A protein surface made largely of loops, with acidic side chains scattered among small nonpolar ones, poses an awkward chemical problem. A binder must shield the greasy parts from water without leaving nearby charges and backbone groups stranded. Here that surface belonged to an antibiotic biosynthesis monooxygenase family protein from Actinomycetes, possibly a single domain of it, and the binder was a nanobody. All structures and outcomes were a model's predictions, and none was measured in a laboratory.

Target sequence: MGVDVYTVIANYRAAPGRGEDVAVALKPHIRATRDEPGCVGFTVNRSIEDPDVFALYEEYLDKAAFKSHVDSAHYQKYVIGEVRPLLRERSVSFYRTVEP

Starting nanobody: QVQLVESGGGLVQAGGSLRLSCAASGITSSIYVMAWYRQDPGKQRALVARINDGLSADYDDSVKGRFTISRDNAKNTVHLQMNSLKPEDTAVYYCNAFLRREKRFYWGQGTQVTVSS

Co-folded model of the target and the binder:
Amino acid sequence: MGVDVYTVIANYRAAPGRGEDVAVALKPHIRATRDEPGCVGFTVNRSIEDPDVFALYEEYLDKAAFKSHVDSAHYQKYVIGEVRPLLRERSVSFYRTVEP
Amino acid sequence: QVQLVESGGGLVQAGGSLRLSCAASGITSSIYVMAWYRQDPGKQRALVARINDGLSADYDDSVKGRFTISRDNAKNTVHLQMNSLKPEDTAVYYCNAFLRREKRFYWGQGTQVTVSS
């Protein structure tokens, strides 16, 4: 039985004019996430058309690795504590890679 | 072809220790993550511990403080030091490797660990 890469796509919309604050808060989170033993990749992308909009592309070894990410100290500090209060909208969706 | 070979399993008394080893060969690109899984009779394989090439490690809650994972990146080997063993640690332990470039998992054949009370 194989283990499939667990892909996560998150979309954030910051409160009007707060995109830069979100980007700044996410930088230490990006670094810490990439150091997680279960993280395959973690990329935060800012919309060209709307600087308050972000798309996060995340890859984990499995669902349990994603749970460890959400339960981490850096998730609590930066995502829960700093980023979420700045957001108007947030969504998270889960995928398997069709062809790696 | 990539091969993972486990060693170090066996029979041990409760409270004892074992050190599992796994060597990878046939590697064509660097191994991003090496891991140990276990399989209890009639159950699916479950993660015990994993370690990335930067030596950051993650453990199942049931083994934290008792088991230590380590790896030697130059030799493509991974080890699991299993201390304070309990009968419920009895399982087949499998070595696992993830190659980032290929985005592919490889498995060993498994090694039996049996802890008697």

Residues are numbered sequentially along each chain, not by an antibody scheme. The nanobody's CDR2 began against the target's Asp35 and Pro37, while CDR3 covered the target's Val3, Val5, Val40 and Leu61. Each round made two swaps in the best design so far, the incumbent.

## Round 1: S56Q and F98W

In CDR2, Ser56 hydrogen-bonded to the target's Asp35 backbone, while Phe98 in CDR3 lay against the target's Val5, Val40 and Leu61. With both swaps, predicted affinity was higher, and this design became the incumbent. Gln56 rested on Asp35 without the hydrogen bond, and Trp98 kept the same nonpolar partners, perhaps covering them more fully. The binder's Tyr32 left the target's Cys39 to pack on Val40 and bond to the Arg34 backbone.

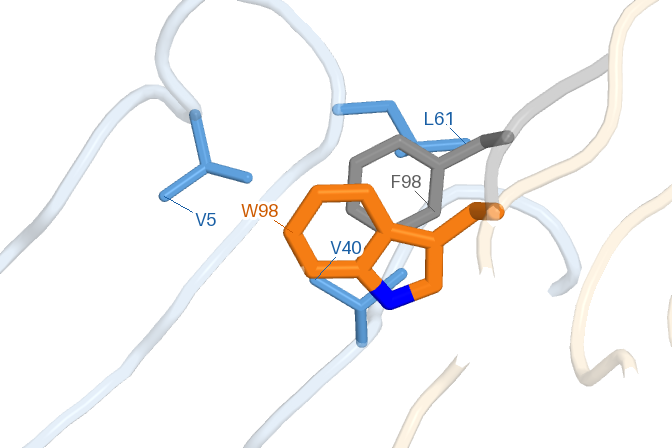
F98W is shown beside the target's Val5, Val40 and Leu61, with the old side chain gray, the new one orange and target residues blue. Dashes in these pictures mark polar contacts in a single prediction; only those that persist from model to model count as bonds in the text.

## Round 2: R100G and F105V

Within CDR3, Arg100 now only grazed the target's Val40, and Phe105 covered the target's Val3 and Leu61. The variant was less likely to bind, by the model, and was dropped. It could not be placed confidently. Glycine may have loosened the loop, or valine may have covered too little.

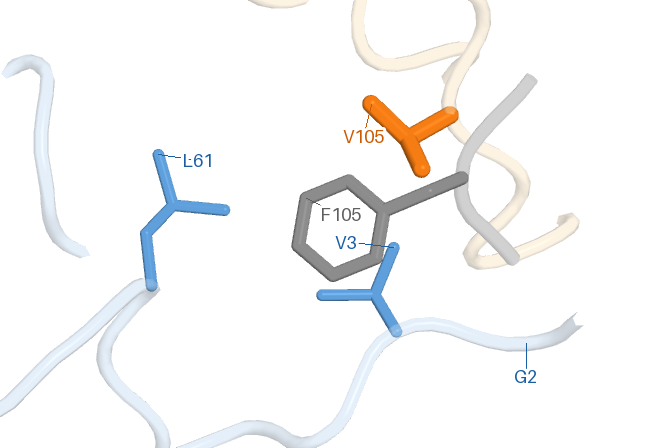
F105V is shown with the target's Gly2, Val3 and Leu61.

## Round 3: D58E and R104D

Asp58 in CDR2 leaned on the target's Pro37, whereas Arg104 in CDR3 had no consistent partner. The pair was predicted to be advantageous and was carried forward. Glu58 kept Pro37 and added a hydrogen bond to the target's Ser68, plausibly because it reached one methylene farther. Asp104 made no lasting contact either, so any contribution was probably indirect.

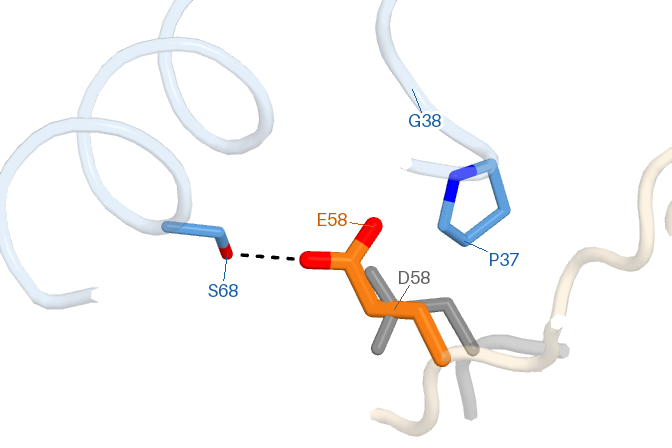
D58E is shown with the target's Pro37, Gly38 and Ser68.

## Round 4: W98F and D104R

These swaps restored two starting residues, replacing Trp98, then against the target's Val40 and Leu61, and the unengaged Asp104. Predicted affinity was far lower, so the incumbent stood. Phe98 touched both partners plus Val5, Arg104 stayed free, and the binder's Arg100 bonded to the Val40 backbone. However, the binder's Tyr32 traded the target's Arg34 and Val40 for Cys39, and its Arg50 lost the target's Gly38. The smaller ring may have altered how neighboring loops sat.

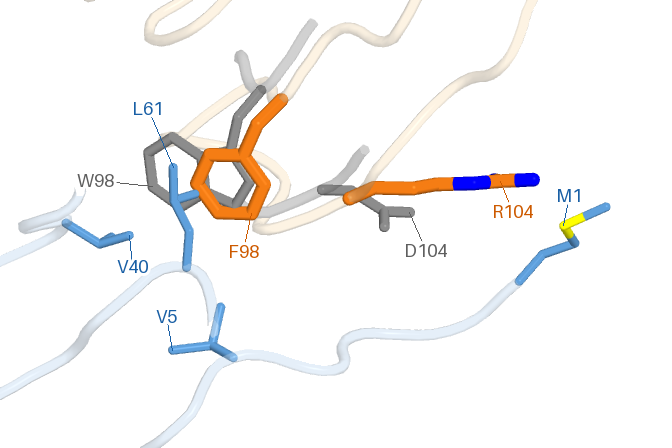
W98F and D104R are shown with the target's Met1, Val5, Val40 and Leu61.

## Round 5: V33Y and F105M

Val33 in CDR1 touched the target's Leu61, and Phe105 now spanned the target's Val3, Asp4, Val5 and Leu61. The swaps were predicted to be severely damaging and were discarded. No reliable complex emerged. Tyrosine may have crowded Leu61, while flexible methionine lacked the ring's flat face.

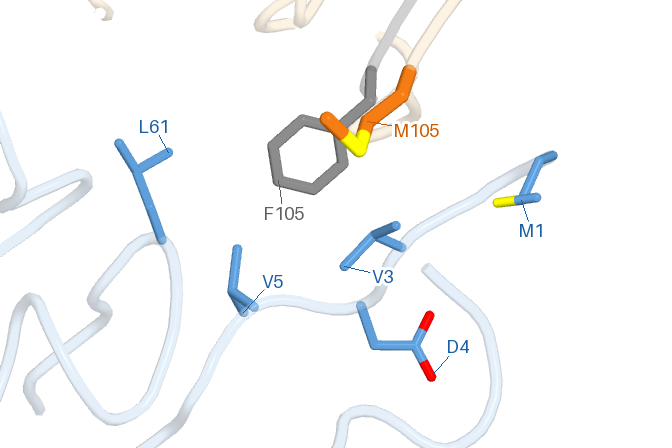
F105M is shown with the target's Met1, Val3, Asp4, Val5 and Leu61.

## Round 6: V33Y and Q56Y

Tyrosines replaced Val33, beside the target's Leu61, and Gln56, which lay on the target's Asp35 and Pro37. By the model, binding became far less likely, and neither swap was kept. The binder's position was uncertain. Having occurred with two different partner swaps, this result suggested limited room at position 33.

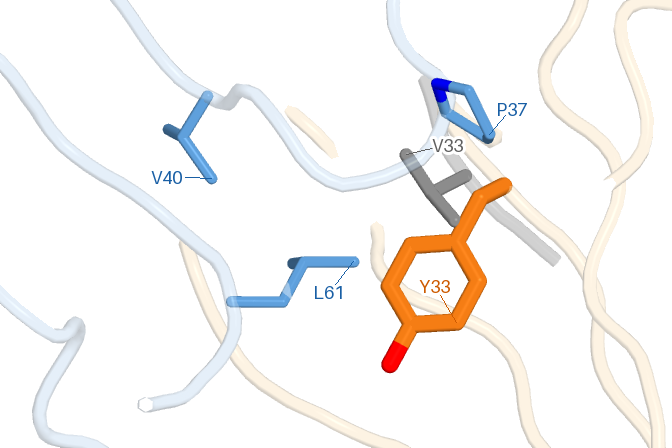
V33Y is shown with the target's Pro37, Val40 and Leu61.

## Round 7: Q56W and K103V

Gln56 contacted the target's Asp35 and Pro37, and Lys103 in CDR3 formed a salt bridge with the target's Glu59. Predicted affinity fell steeply, leaving the incumbent in place. The model found no convincing arrangement. Valine could not pair with a carboxylate, and tryptophan may have been too bulky for the target loop.

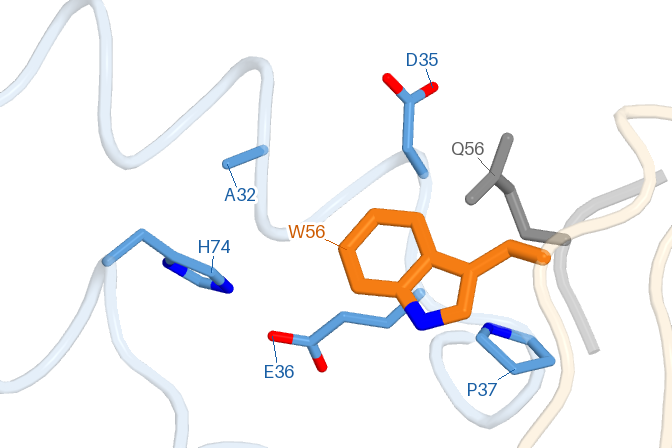
Q56W is shown with the target's Ala32, Asp35, Glu36, Pro37 and His74.

## Round 8: E58S and F105L

Glu58 linked the target's Pro37 and Ser68, while Phe105 covered the patch from the target's Val3 to Val5, together with Leu61. This combination was predicted to be very damaging and was rejected. Ser58 scarcely reached Pro37 and missed Ser68, Leu105 retained only Val3, and the binder's framework Trp107 lost Val3. Both replacements seemed too small to span their sites.

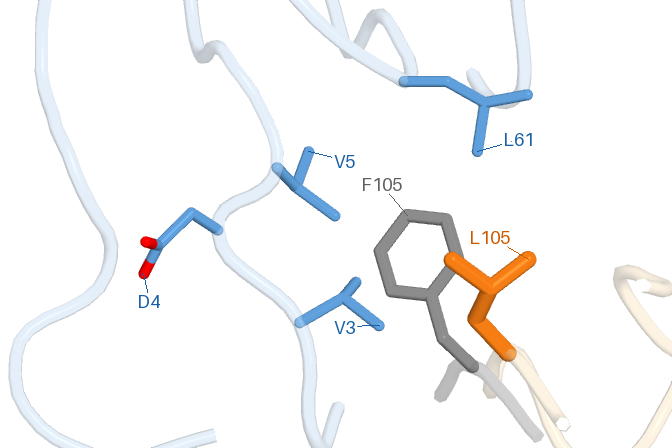
F105L is shown with the target's Val3, Asp4, Val5 and Leu61.

## Round 9: N52G and F105Y

Asn52 in CDR2 bonded to the target's Asp35 backbone and packed against Pro37, and Phe105 occupied the target's Val3 patch. The design was much less likely to bind, by the model, and was set aside without a dependable pose. Glycine removed a hydrogen-bonding side chain, and tyrosine's hydroxyl may have suited the largely nonpolar patch poorly.

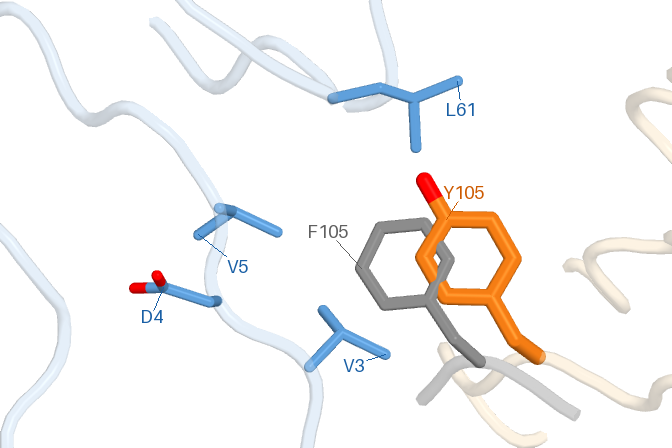
F105Y is shown with the target's Val3, Asp4, Val5 and Leu61.

## Round 10: Y32F and F105Y

One hydroxyl was removed from Tyr32 in CDR1, which bonded to the target's Arg34 backbone and touched Val40. Another was added to Phe105, on the target's Val3 patch. Predicted affinity was much lower, and the incumbent remained. Phe32 lay on the target's Cys39 and Val40 without the bond, and Tyr105 held only Val3. The binder's Arg50 lost the target's Pro37 and Gly38, and its Trp107 lost Val3, suggesting that the whole interface had shifted.

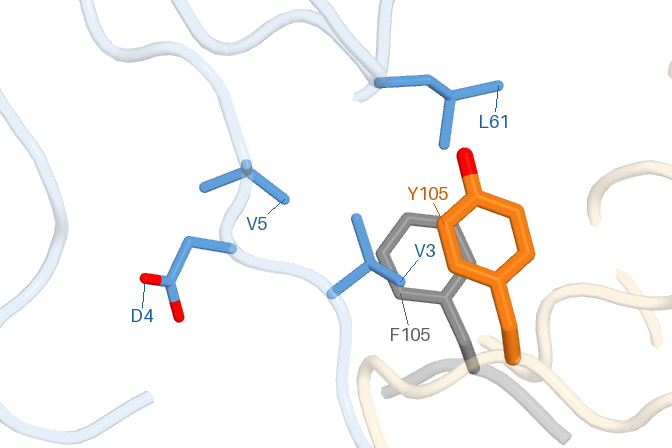
F105Y is shown beside the target's Val3, Asp4, Val5 and Leu61.

## Round 11: R50F and E58Q

Arg50 in CDR2 stretched across the target's Pro37, Gly38 and Leu61 and formed a salt bridge with Asp62. Glu58 met the target's Pro37 and Ser68. Neutralizing both was predicted to be highly damaging, and the swaps were abandoned. No trustworthy pose resulted, possibly because phenylalanine left Asp62 without a countercharge.

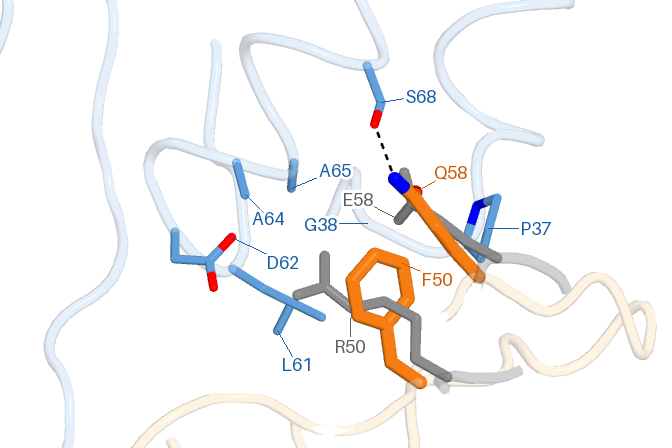
R50F and E58Q are shown with target residues including Pro37, Leu61, Asp62 and Ser68.

## Round 12: R50T and E58W

The same positions changed again: Arg50, paired with the target's Asp62, and Glu58, bonded to the target's Ser68. The model rated binding far less likely, so the incumbent continued. Placement was again doubtful. Threonine had neither arginine's reach nor its charge, and tryptophan may have obstructed the approach to Pro37.

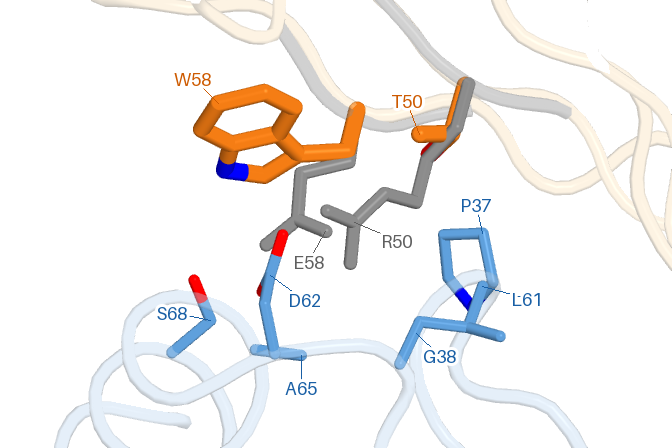
R50T and E58W are shown on the earlier design's pose, with target residues including Pro37, Leu61, Asp62 and Ser68.

## Round 13: Y32K and A57Y

Tyr32 bonded to the target's Arg34 backbone and packed on Val40, whereas Ala57 in CDR2 only brushed the target's Pro37. Predicted affinity rose, and the variant became the incumbent. Lys32 merely skimmed the target's Arg34, Cys39 and Val40, Tyr57 stayed marginal to Pro37, and the binder's Asp104 gained contact with the target's Pro100. These contacts did not readily explain the gain, although lysine might have complemented the acidic surroundings.

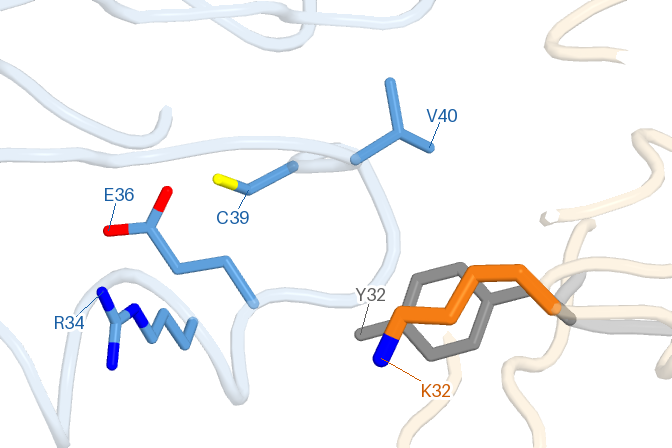
Y32K is shown with the target's Arg34, Glu36, Cys39 and Val40.

## Round 14: N52L and Y57F

Asn52 held the target's Asp35 backbone and Pro37, while Tyr57 hardly touched Pro37. The new design was far less likely to bind, by the model, and was not retained. Its pose was unresolved. Leucine approximates asparagine's size but cannot donate a side-chain hydrogen bond, making that loss a plausible cause.

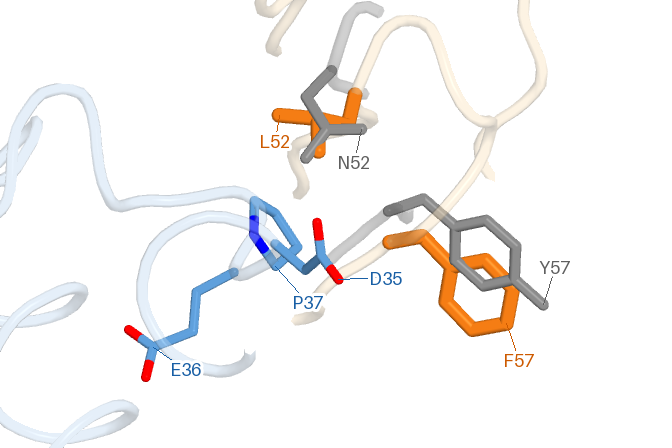
N52L and Y57F are shown with the target's Asp35, Glu36 and Pro37.

## Round 15: Y57A and W98F

Tyr57, at the edge of the target's Pro37, and Trp98, on the target's Val40 and Leu61, reverted to their starting residues. Predicted affinity was lower, and the incumbent was kept. Ala57 still brushed Pro37, and Phe98 added the target's Val5, so lost contacts did not explain the decline. As in round 4, tryptophan may have filled the space better despite touching fewer residues.

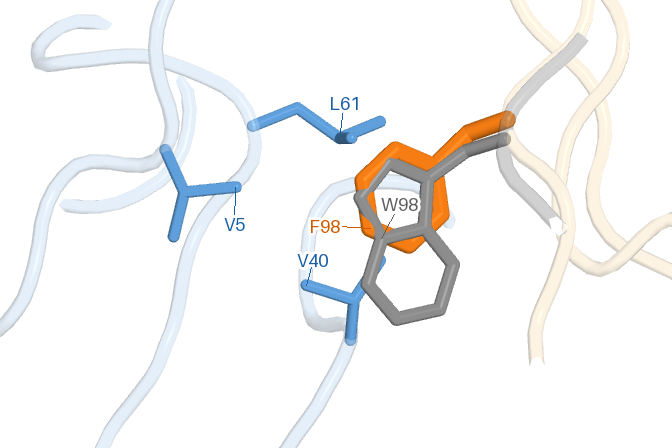
W98F is shown with the target's Val5, Val40 and Leu61.

## Round 16: V33Y and F105Y

Val33 and Phe105 both touched the target's Leu61, with Phe105 also covering Val3 through Val5. The two tyrosines were predicted to be severely damaging and went no further. No confident complex formed in the model, consistent with crowding around Leu61.

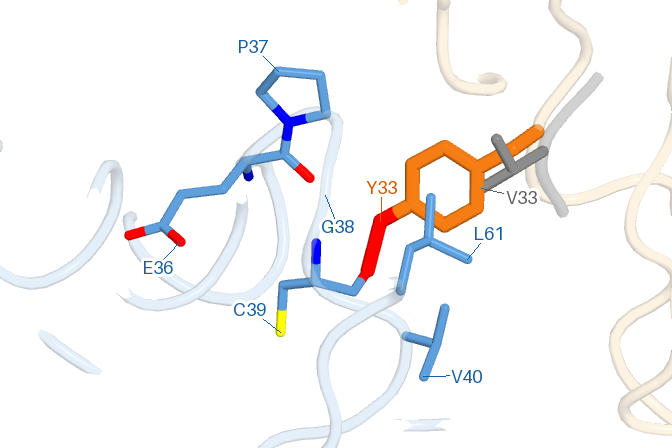
V33Y is shown with the target's Glu36 through Val40 and Leu61.

## Round 17: Y57M and F105W

Tyr57 grazed the target's Pro37, and Phe105 filled the target's Val3 patch. A large drop in predicted affinity left the incumbent unchanged. Met57 remained peripheral, while Trp105 kept Val3 and Leu61 but lost Asp4 and Val5. The binder's Asp104 also left the target's Pro100, suggesting that the larger ring had displaced this stretch of CDR3.

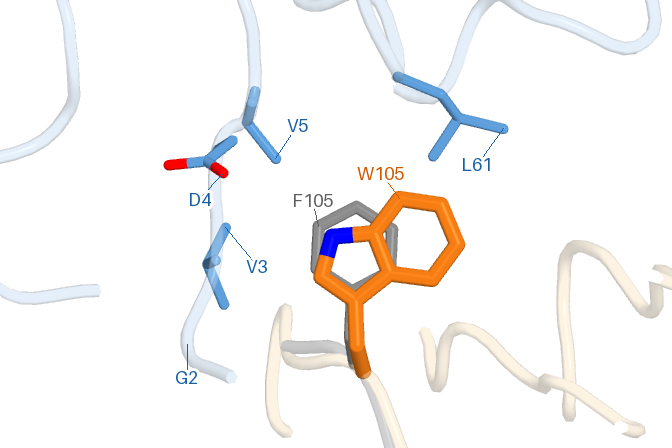
F105W is shown with the target's Gly2 through Val5 and Leu61.

## Round 18: E58Q and F105N

Amides replaced Glu58, which met the target's Pro37 and Ser68, and Phe105, on the target's Val3 patch. Binding was much less likely, by the model, and both were rejected. Gln58 kept only the Ser68 bond. Asn105 retained only Val3, now also bonding to its backbone, and the binder's Trp98 gained the target's Val5. The binder's Lys103 and Asp104 lost the target's Glu59 and Pro100, respectively. A new hydrogen bond apparently could not offset the lost packing and salt bridge.

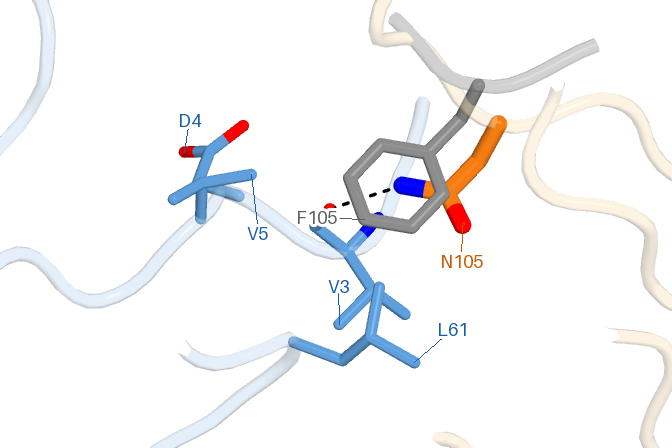
F105N is shown with the target's Val3, Asp4, Val5 and Leu61.

## Round 19: V33L and F105I

Val33 abutted the target's Leu61, which Phe105 covered along with Val3 through Val5. Predicted affinity was far lower, and the swaps were discarded. The model could not settle the binder in place. Both positions stayed nonpolar, so shape probably mattered as well as hydrophobicity.

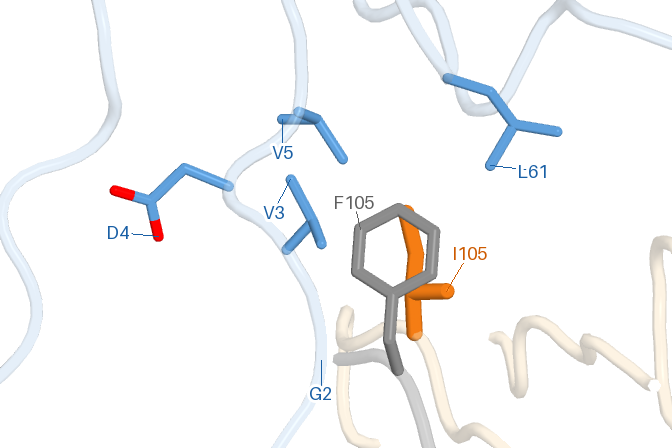
F105I is shown with the target's Gly2 through Val5 and Leu61.

## The resulting design

The best design overall came from round 13 and carried Y32K, S56Q, A57Y, D58E, F98W and R104D. Its interface was modelled confidently, and its predicted affinity was far higher than the starting nanobody's.

Final nanobody: QVQLVESGGGLVQAGGSLRLSCAASGITSSIKVMAWYRQDPGKQRALVARINDGLQYEYDDSVKGRFTISRDNAKNTVHLQMNSLKPEDTAVYYCNAWLRREKDFYWGQGTQVTVSS

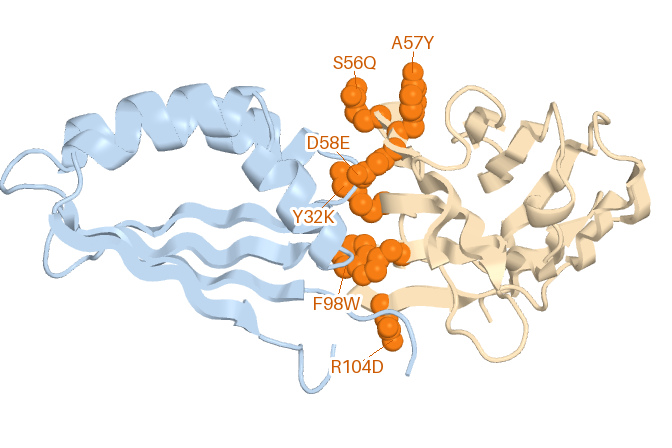
The final complex is shown with the target pale blue, the binder pale orange and side chains that differ from the start as orange spheres.

Because swaps always came in pairs, preferences at single positions remained inferences. Around the target's Leu61, the predictions favored closely fitted nonpolar side chains on the binder: a small valine at 33, tryptophan at 98 reaching Val40, and phenylalanine at 105 covering Val3 through Val5. The framework's Tyr37 and Trp107 also packed on the target's Val3.

Around this core, the predictions favored long, positive binder side chains, with Arg50 facing the target's Asp62 and Lys103 facing Glu59. They also favored a hydrogen-bonding asparagine at 52 for the target's Asp35 backbone, and a glutamate at 58 long enough to reach Ser68. The binder's Lys32, Gln56, Tyr57 and Asp104 accompanied predicted gains, with less certain roles. By the model, the changes to avoid were enlarging position 33, shrinking position 98, replacing Phe105 even with close relatives, and removing the binder's salt bridges or its Asn52 hydrogen bond.